A tryptophan on a β-strand is the landmark of this site on Hcp, the protein whose rings stack into the tube of the type VI secretion system. Our subject is an 83-residue minibinder modelled against it.

Target: MANDMFLKIDGIEGESLDSTHTNEIELLTLDWGMSQGASMHAGTGGGAGKVSVDDLVFTHSVDKASPILMQVCMSGKHIPKAVLTVRKAGEKPLEFYKVTMTDVMVTNVQPSGSNSGGGLIETVGLAFSKVKIEYQPQGADGSAKGGAIVTEYDIKANKKV

Starting binder: SIDANRITAGELLPLLERALRKISPDLREQRRQLEKAAAVVREDAEADPDGLVDPVLALHSRFMMMVFAGLDLSYRMTLRRDQ

A model of the two together, with the target as the first chain:
Amino acid sequence: MANDMFLKIDGIEGESLDSTHTNEIELLTLDWGMSQGASMHAGTGGGAGKVSVDDLVFTHSVDKASPILMQVCMSGKHIPKAVLTVRKAGEKPLEFYKVTMTDVMVTNVQPSGSNSGGGLIETVGLAFSKVKIEYQPQGADGSAKGGAIVTEYDIKANKKV
Amino acid sequence: SIDANRITAGELLPLLERALRKISPDLREQRRQLEKAAAVVREDAEADPDGLVDPVLALHSRFMMMVFAGLDLSYRMTLRRDQ
């Protein structure tokens, strides 16, 4: 089953033609993680949180968002909100994963080309102060099963909301 | 790419149960969300304890266990459009 991944960034339009995610950035890959370890010096070890939330990293085909993402990265401009939506395709498409990021900064922009018949692909990193994560469990038939599992966390203040 | 931090339902469920024992009783809403995740994983484990948990559910579960119950965990998720 294929995943459709869309990213809506306030003030920055991509080129999605999807009827419910028009002009969002279509993502090719998404990489995100979190950890606790020796490098976590802003965590709860001294009274602050123990979790290090990595930048959210994605790839997309270079599109009209690309020059704006570059400008924002160079300037360090704060973006109020970004929303990642992941949708499973199939007989009954389901938006099963949503990540709402607040107080967003573009931390990295790396365009690259390929000789294998593609245009440029761009890797982008996002950091954010607050996150809301929504996951919709699925039944055996691929439909929504029960209510969404929702978590909010203020990363900058290292506390749950 | 490689999803090296994949976890089976049989592996994840005991971690969620430990987190539910450790979480402060004052964190009622957070406990409720953690309980929802445990219920889903418990059903998966009953069906096939060696089955891999959906990587998104595994990431979200680990996030909740780390931030609500203080478990020392880590996880990294990679999703691709055509996978």

Every structure and effect described here is a prediction, and none comes from a binding measurement.

In the starting model, a binder strand pairs with the target strand carrying that tryptophan, W32. The binder's third helix lies across target M34, I133, Y135, T151 and Y153, while its second helix reaches target K145 to V150. Each round makes two mutations in the working design, the best so far, and is judged against it. Mutations always refer to the binder.

## Round 1: L27N+R76Y

Binder L27, in a loop, touches target K160. R76, on the binder strand, forms salt bridges with target D31 and D54. The L27N+R76Y form is predicted to grip the target about as tightly, so the working design stands. N27 has no steady partner, and Y76 lies against target G33 without the salt bridges, which suggests that those charge pairs contribute little.

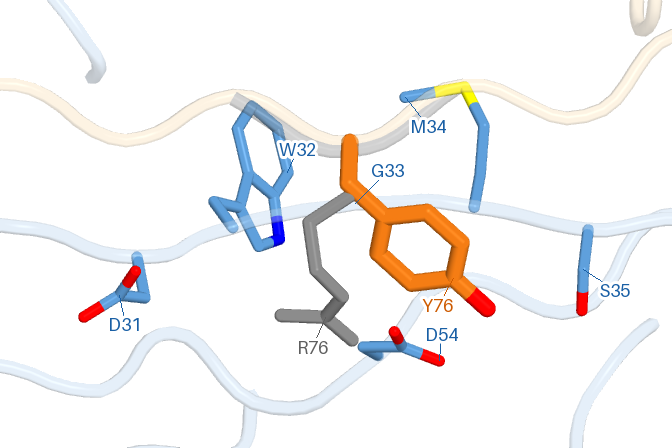
R76Y beside target D31, G33 and D54, with the old side chain gray, the new one orange and target residues blue. Here and below, any dashes link polar atoms that lie close in one sampled model; the description keeps to bonds found in a majority of the models.

## Round 2: A37F+L79F

A37, in the second helix, grazes target I149. L79, on the strand, touches target M5 and L30 and pairs with the L30 backbone. In our computational screen, A37F+L79F is predicted to weaken binding greatly, and we discard it. The variant cannot be placed reliably on the target. Either ring might crowd its surroundings, but there are no contacts to test that idea.

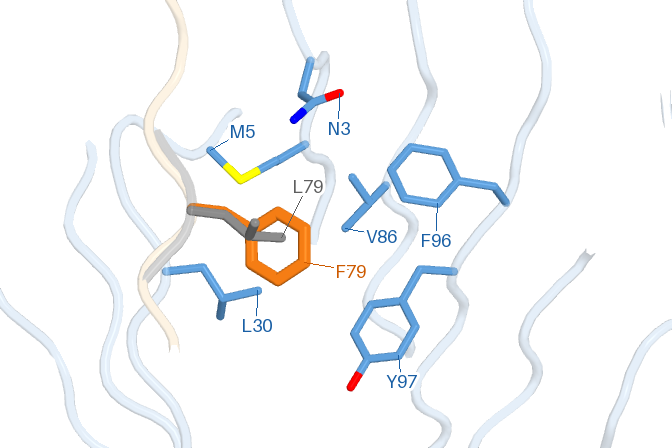
L79F with target M5, L30, V86, F96 and Y97.

## Round 3: K36Y+D72L

K36, in the second helix, hydrogen-bonds to the backbone of target A148 and leans on I149. D72, in the loop before the binder strand, brushes target Q36. This variant is thought to leave the binder far less able to bind, and is dropped. Again no trustworthy complex emerges. Losing the lysine's hydrogen bond is one possible cause, and a greasy side chain in the loop is another.

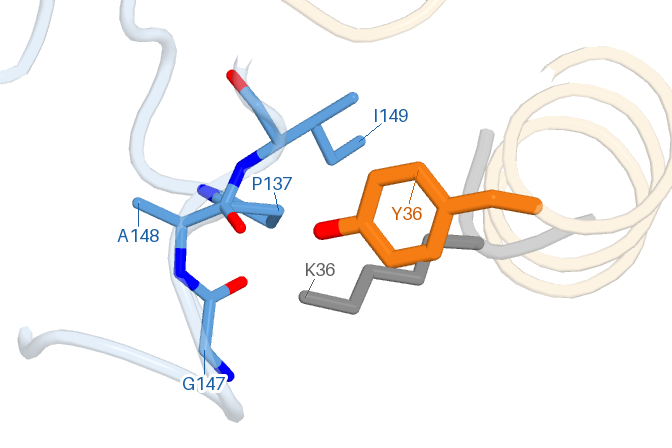
K36Y near target P137, G147, A148 and I149, with the variant laid onto the earlier design's pose.

## Round 4: L59Q+Y75V

L59, in the third helix, rests against target W32. Y75, on the strand, pairs with target M34 through its backbone. Incorporating L59Q+Y75V is expected to boost affinity greatly, and this becomes the working design. Q59 makes no steady contact, while V75 keeps the pairing and adds side-chain contact with M34. Valine's β-branched shape suits strands, so it may steady this edge, although we cannot separate the two mutations.

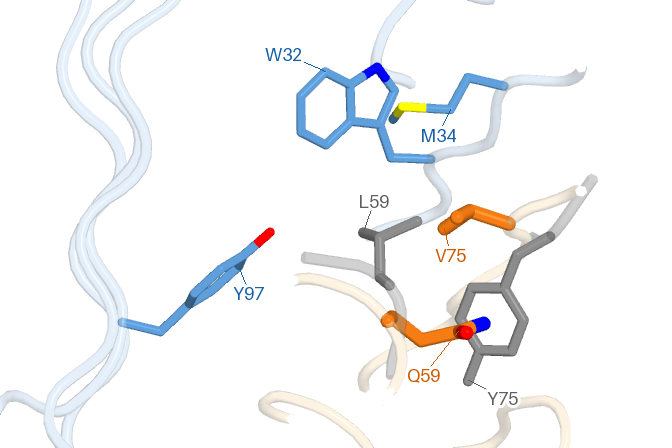
Y75V and L59Q with target W32, M34 and Y97.

## Round 5: V56L+R76W

V56, early in the third helix, sits against target F96, Y97 and Y135. R76 bridges to target D31 and D54 and touches W32 and G33. The V56L+R76W form is predicted to grip less tightly and is set aside. L56 also reaches target V86, and W76 lies over the arginine's former partners. However, binder H60 loses target Y135 and binder M77 loses target Y97, so the added bulk may push neighbours away.

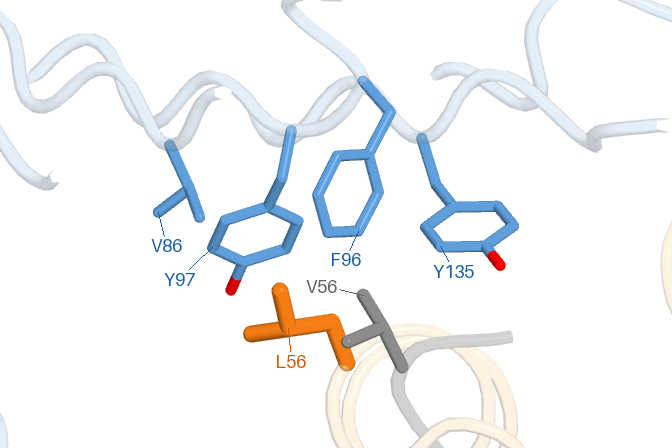
V56L among target V86, F96, Y97 and Y135.

## Round 6: L57M+R81Y

L57, in the third helix, touches target Y135. R81, just past the strand, contacts target L28 and pairs with its backbone. Computation predicts much weaker binding for L57M+R81Y, so we keep neither. M57 extends to target I149, and Y81 adds a backbone bond to target N3. Binder D54 and M66 lose contact with target Y135 and V51 respectively, but these modest shifts hardly explain so large a decline.

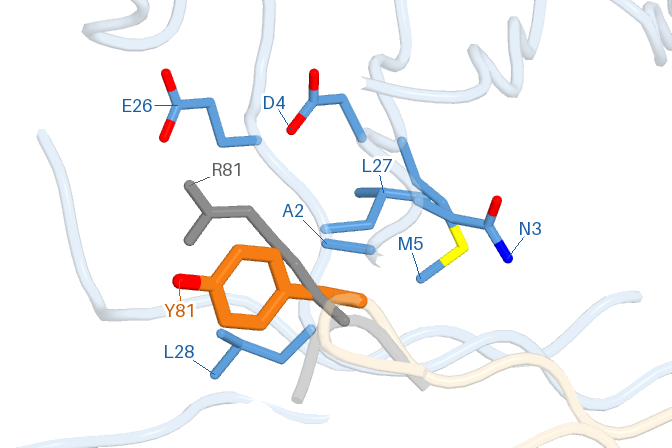
R81Y near target N3, D4, E26 and L28.

## Round 7: V56I+H60F

V56 meets target F96, Y97 and Y135. H60, one turn along, lies among target I133, Y135, I149 and T151 and hydrogen-bonds to T151. The variant is thought to be far less able to bind, and is rejected. I56 keeps the valine's partners. F60 keeps the histidine's packing and adds target V150, but cannot form the hydrogen bond. Covering a hydroxyl without offering it a partner is plausibly costly, and isoleucine may add crowding.

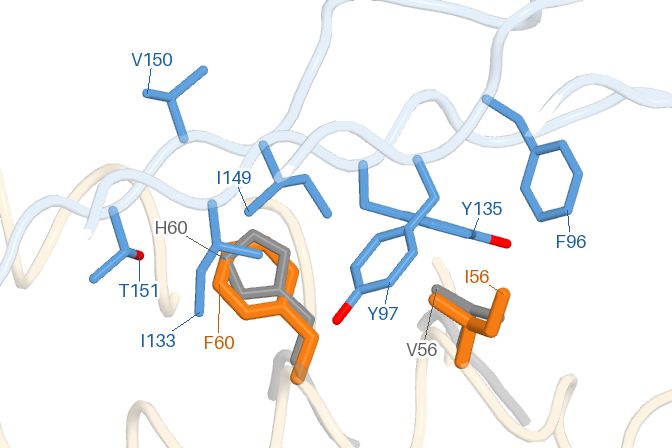
H60F and V56I with target F96, Y97, I133, Y135, I149 and T151.

## Round 8: E43K+V67S

E43, in the second helix, forms a salt bridge with target K145. V67, late in the third, touches target V51 and Y153. Incorporating E43K+V67S is expected to reduce affinity sharply, so the working design stays. K43 puts a positive charge near K145, and S67 retains only Y153. Both charge repulsion and a thinner hydrophobic contact are reasonable causes.

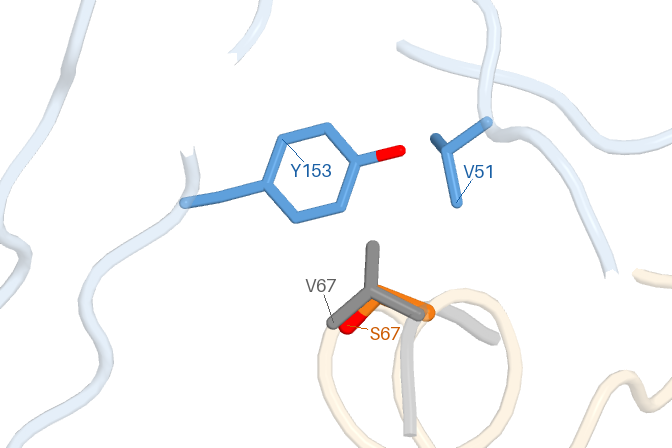
V67S beside target V51 and Y153.

## Round 9: I2K+L79F

I2, at the binder's N-terminal end, only skims target N3. L79 touches target M5, L30 and V86. The I2K+L79F form is predicted to grip far less tightly and is discarded. K2 finds no lasting partner, while F79 spreads onto target F96 and Y97. More contact need not mean a better fit: L79F has now accompanied two large losses with different companions, suggesting that the ring is too big here.

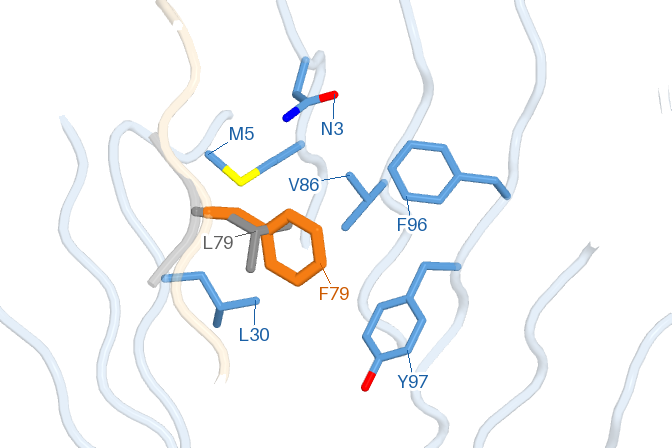
L79F among target M5, L30, V86, F96 and Y97.

## Round 10: L73I+R81E

L73, at the start of the strand, brushes target S35 and Q36. R81 pairs with target L28. In the screen, L73I+R81E is predicted to weaken binding severely, and it goes no further. I73 just reaches target M34, and E81 keeps L28 while adding a backbone bond to target N3. The contacts do not explain the loss, although the nearby target acids D4 and E26 might repel a glutamate.

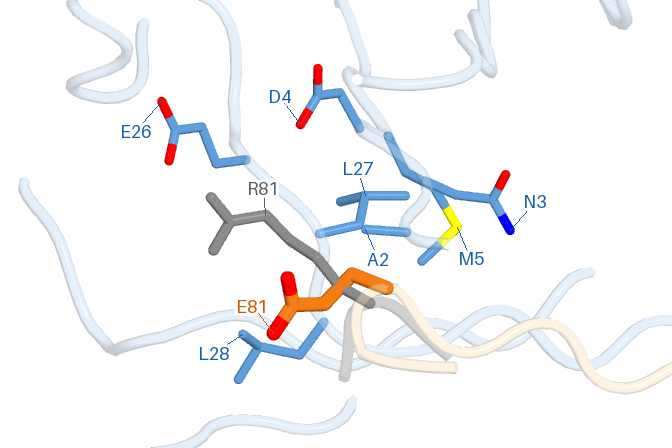
R81E near target N3, D4, E26 and L28.

## Round 11: V56A+R62L

V56 faces target F96, Y97 and Y135, while R62, in the same helix, has no steady target contact. The V56A+R62L variant is thought to be far better able to bind, and becomes the working design.

A56 gives up F96, and L62 stays out of the interface. Binder Q59 now touches target W32 and M34 and hydrogen-bonds to Y97, while binder R76 loses its bridge to target D31. A smaller residue at 56 may let the helix settle, consistent with the declines that accompanied leucine and isoleucine there. L62 could also help within the binder itself.

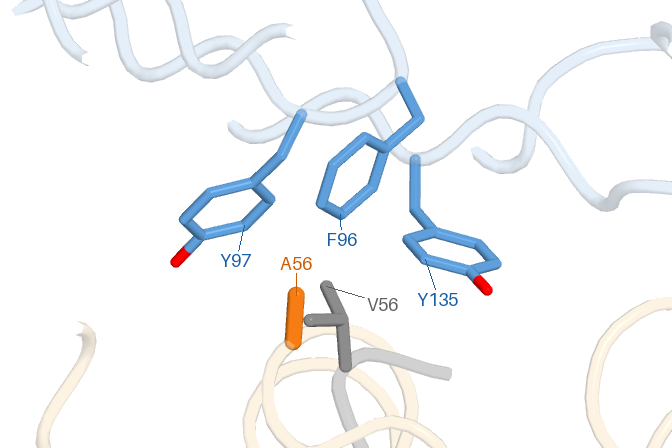
V56A beside target F96, Y97 and Y135.

## Round 12: K36H+M66F

K36 bonds to the backbone of target A148. M66, in the third helix, lies along target M34, S35 and Q36. Incorporating K36H+M66F is expected to reduce affinity, and we leave it behind. H36 touches target G147 and I149 but lacks the hydrogen bond. F66 gains target V51 but loses a backbone bond to Q36, as does binder L71. The stiff ring may disturb that loop, and the lysine may be missed too.

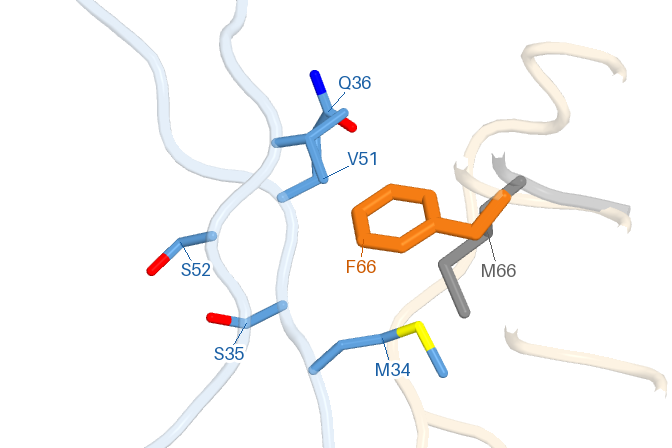
M66F with target M34, S35, Q36 and V51.

## Round 13: A37R+F63Q

A37 lightly touches target I149. F63, in the middle of the third helix, sits among target M34, V51, I133, T151 and Y153. The A37R+F63Q form is predicted to grip much less tightly and is dropped. R37 rests on I149, while Q63 touches only target W32 and M34, and binder Q59 loses its bond to target Y97. Vacating a largely hydrophobic pocket is the likeliest cause, although the arginine may contribute.

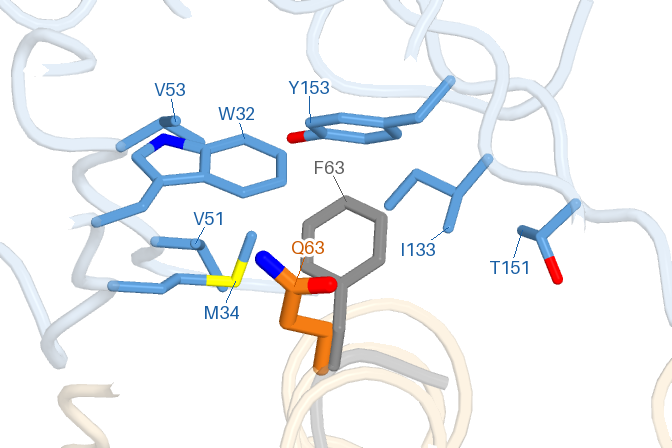
F63Q among target W32, M34, V51, I133, T151 and Y153.

## Round 14: D72G+L79S

D72 now touches target G37 and A38 and bonds to the A38 backbone. L79 contacts target L30 and Y97. Our screen predicts that D72G+L79S weakens binding, so it is not kept. G72 makes a backbone bond to target Q36 instead. S79 preserves the strand pairing but loses the side-chain packing. Position 79 may need a medium-sized hydrophobic residue, though glycine could also loosen the loop.

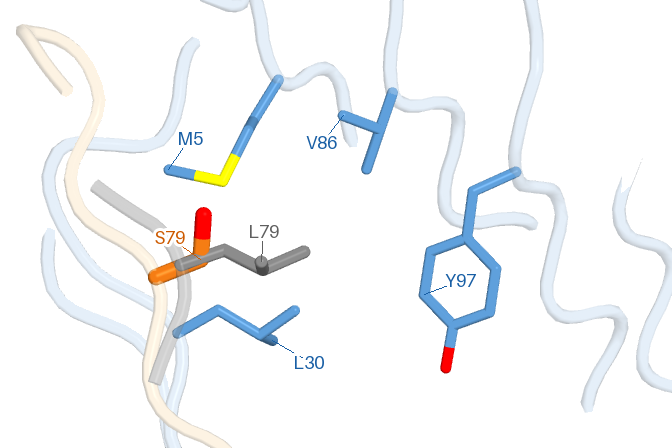
L79S with target M5, L30, V86 and Y97.

## Round 15: L57T+L71F

L57 lies against target Y135, and L71, in the loop, bonds to target Q36 through its backbone. The variant is thought to be less able to bind, and the working design stands. T57 gains a hydrogen bond to Y135 and F71 keeps its bond, but binder D54 loses contact with Y135. Threonine is a poorer helix former than leucine, which might outweigh the new bond.

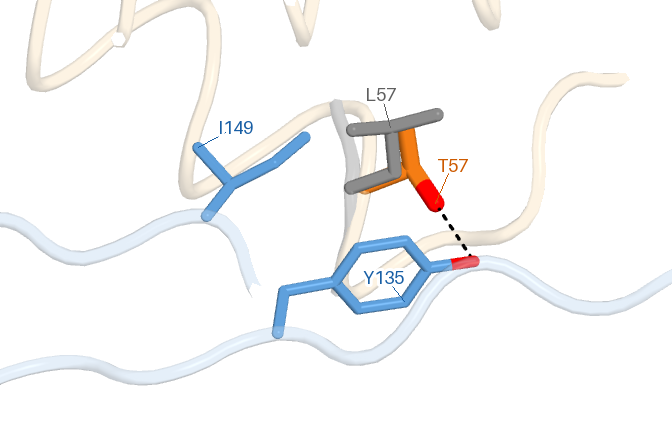
L57T beside target Y135 and I149.

## Round 16: H60N+R81M

H60 touches target I133, I149 and V150 and hydrogen-bonds to T151, while R81 pairs with target L28. Incorporating H60N+R81M is expected to leave affinity about the same, so we do not adopt it. N60 packs less widely but keeps the T151 bond and adds one to the I149 backbone. M81 retains L28 and also bonds to target N3. Set beside H60F, this suggests that hydrogen bonding matters more than a ring at 60.

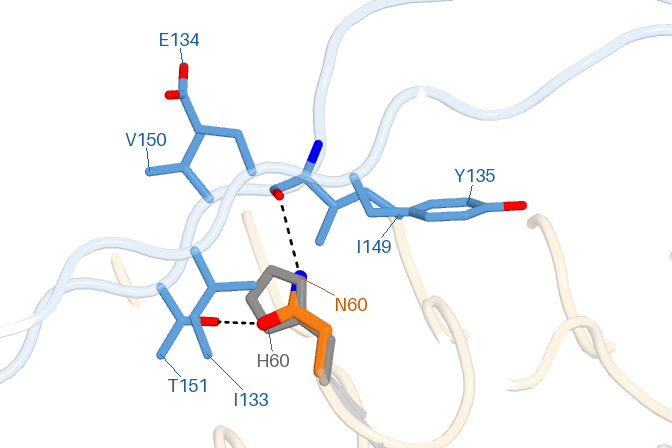
H60N with target I133, I149, V150 and T151.

## Round 17: D72N+R76E

D72 touches target G37 and A38, while R76 by now only grazes target W32 and G33. The D72N+R76E form is predicted to grip about as tightly, and the working design is unchanged. N72 shifts to target Q36 and G37, E76 remains marginal, and binder D54 gains a salt bridge with target K88. Neither original charge seems essential.

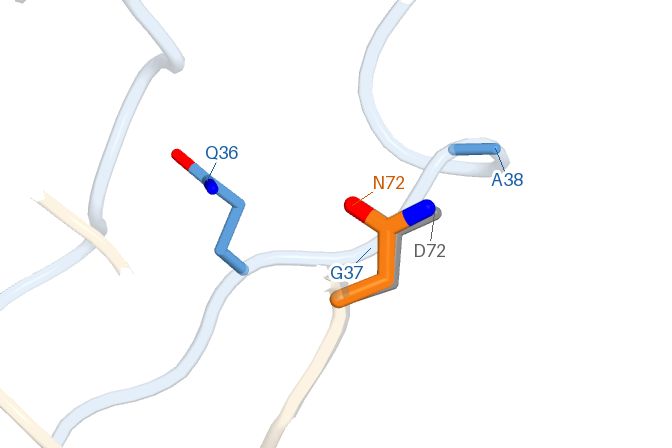
D72N beside target Q36, G37 and A38.

## Round 18: D72W+S74Y

D72 bonds to the backbone of target A38, and S74, on the strand, touches target S35. In the screen, D72W+S74Y is predicted to weaken binding greatly, and is rejected. W72 moves to target Q36 and G37, and Y74 stays on S35. Binder F63, L71 and V75 lose contacts with target V51, Q36 and M34 respectively, suggesting that the large rings unsettle this end of the interface.

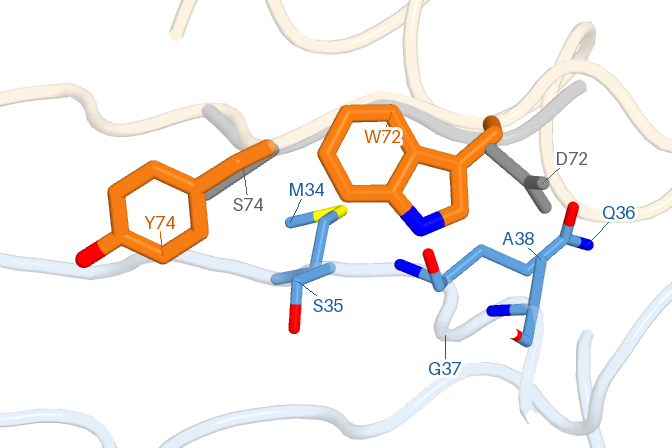
D72W and S74Y with target M34, S35, Q36, G37 and A38.

## What the target asks of a binder

The best design comes from round 11 and carries V56A+L59Q+R62L+Y75V. It is predicted to bind far better than the start, with a confidently modelled interface.

Final binder: SIDANRITAGELLPLLERALRKISPDLREQRRQLEKAAAVVREDAEADPDGLVDPALAQHSLFMMMVFAGLDLSVRMTLRRDQ

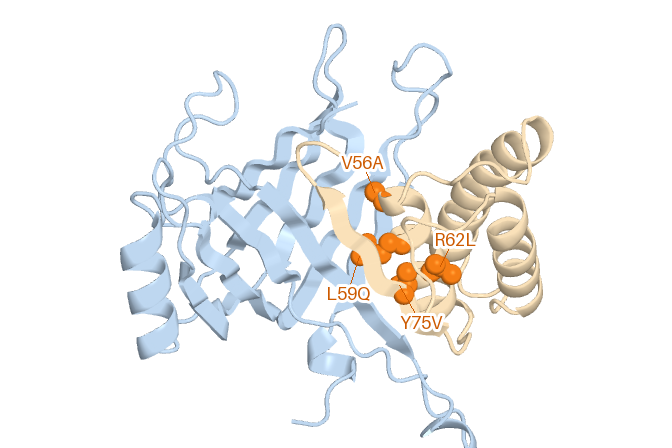
The final complex, with the target pale blue, the binder pale orange and side chains that differ from the start as orange spheres.

Because mutations came in pairs, preferences at single positions remain inferences. The predictions favor a binder strand paired with target L28 to Q36, with valine at 75 against target M34 and leucine at 79 against target L30 and Y97.

In the third helix, they favor a small residue at 56, leucine at 57, glutamine at 59 reaching target Y97, and histidine or asparagine at 60 bonding to target T151. Hydrophobic F63, M66 and V67 cover the patch around target M34, V51 and Y153, and leucine at 62 accompanies a gain without steady target contact. In the second helix, they favor keeping K36 for the target A148 backbone and E43 opposite target K145.

Charge seems dispensable at binder 72, 76 and 81, though glutamate at 81 is suspect. The predictions argue against extra bulk at 37, 56 and 79, large side chains around 72 and 74, phenylalanine at 60, and polar replacements at 63, 67 and 79. Overall, they favor side chains sized to let the helix and strand sit on the target together.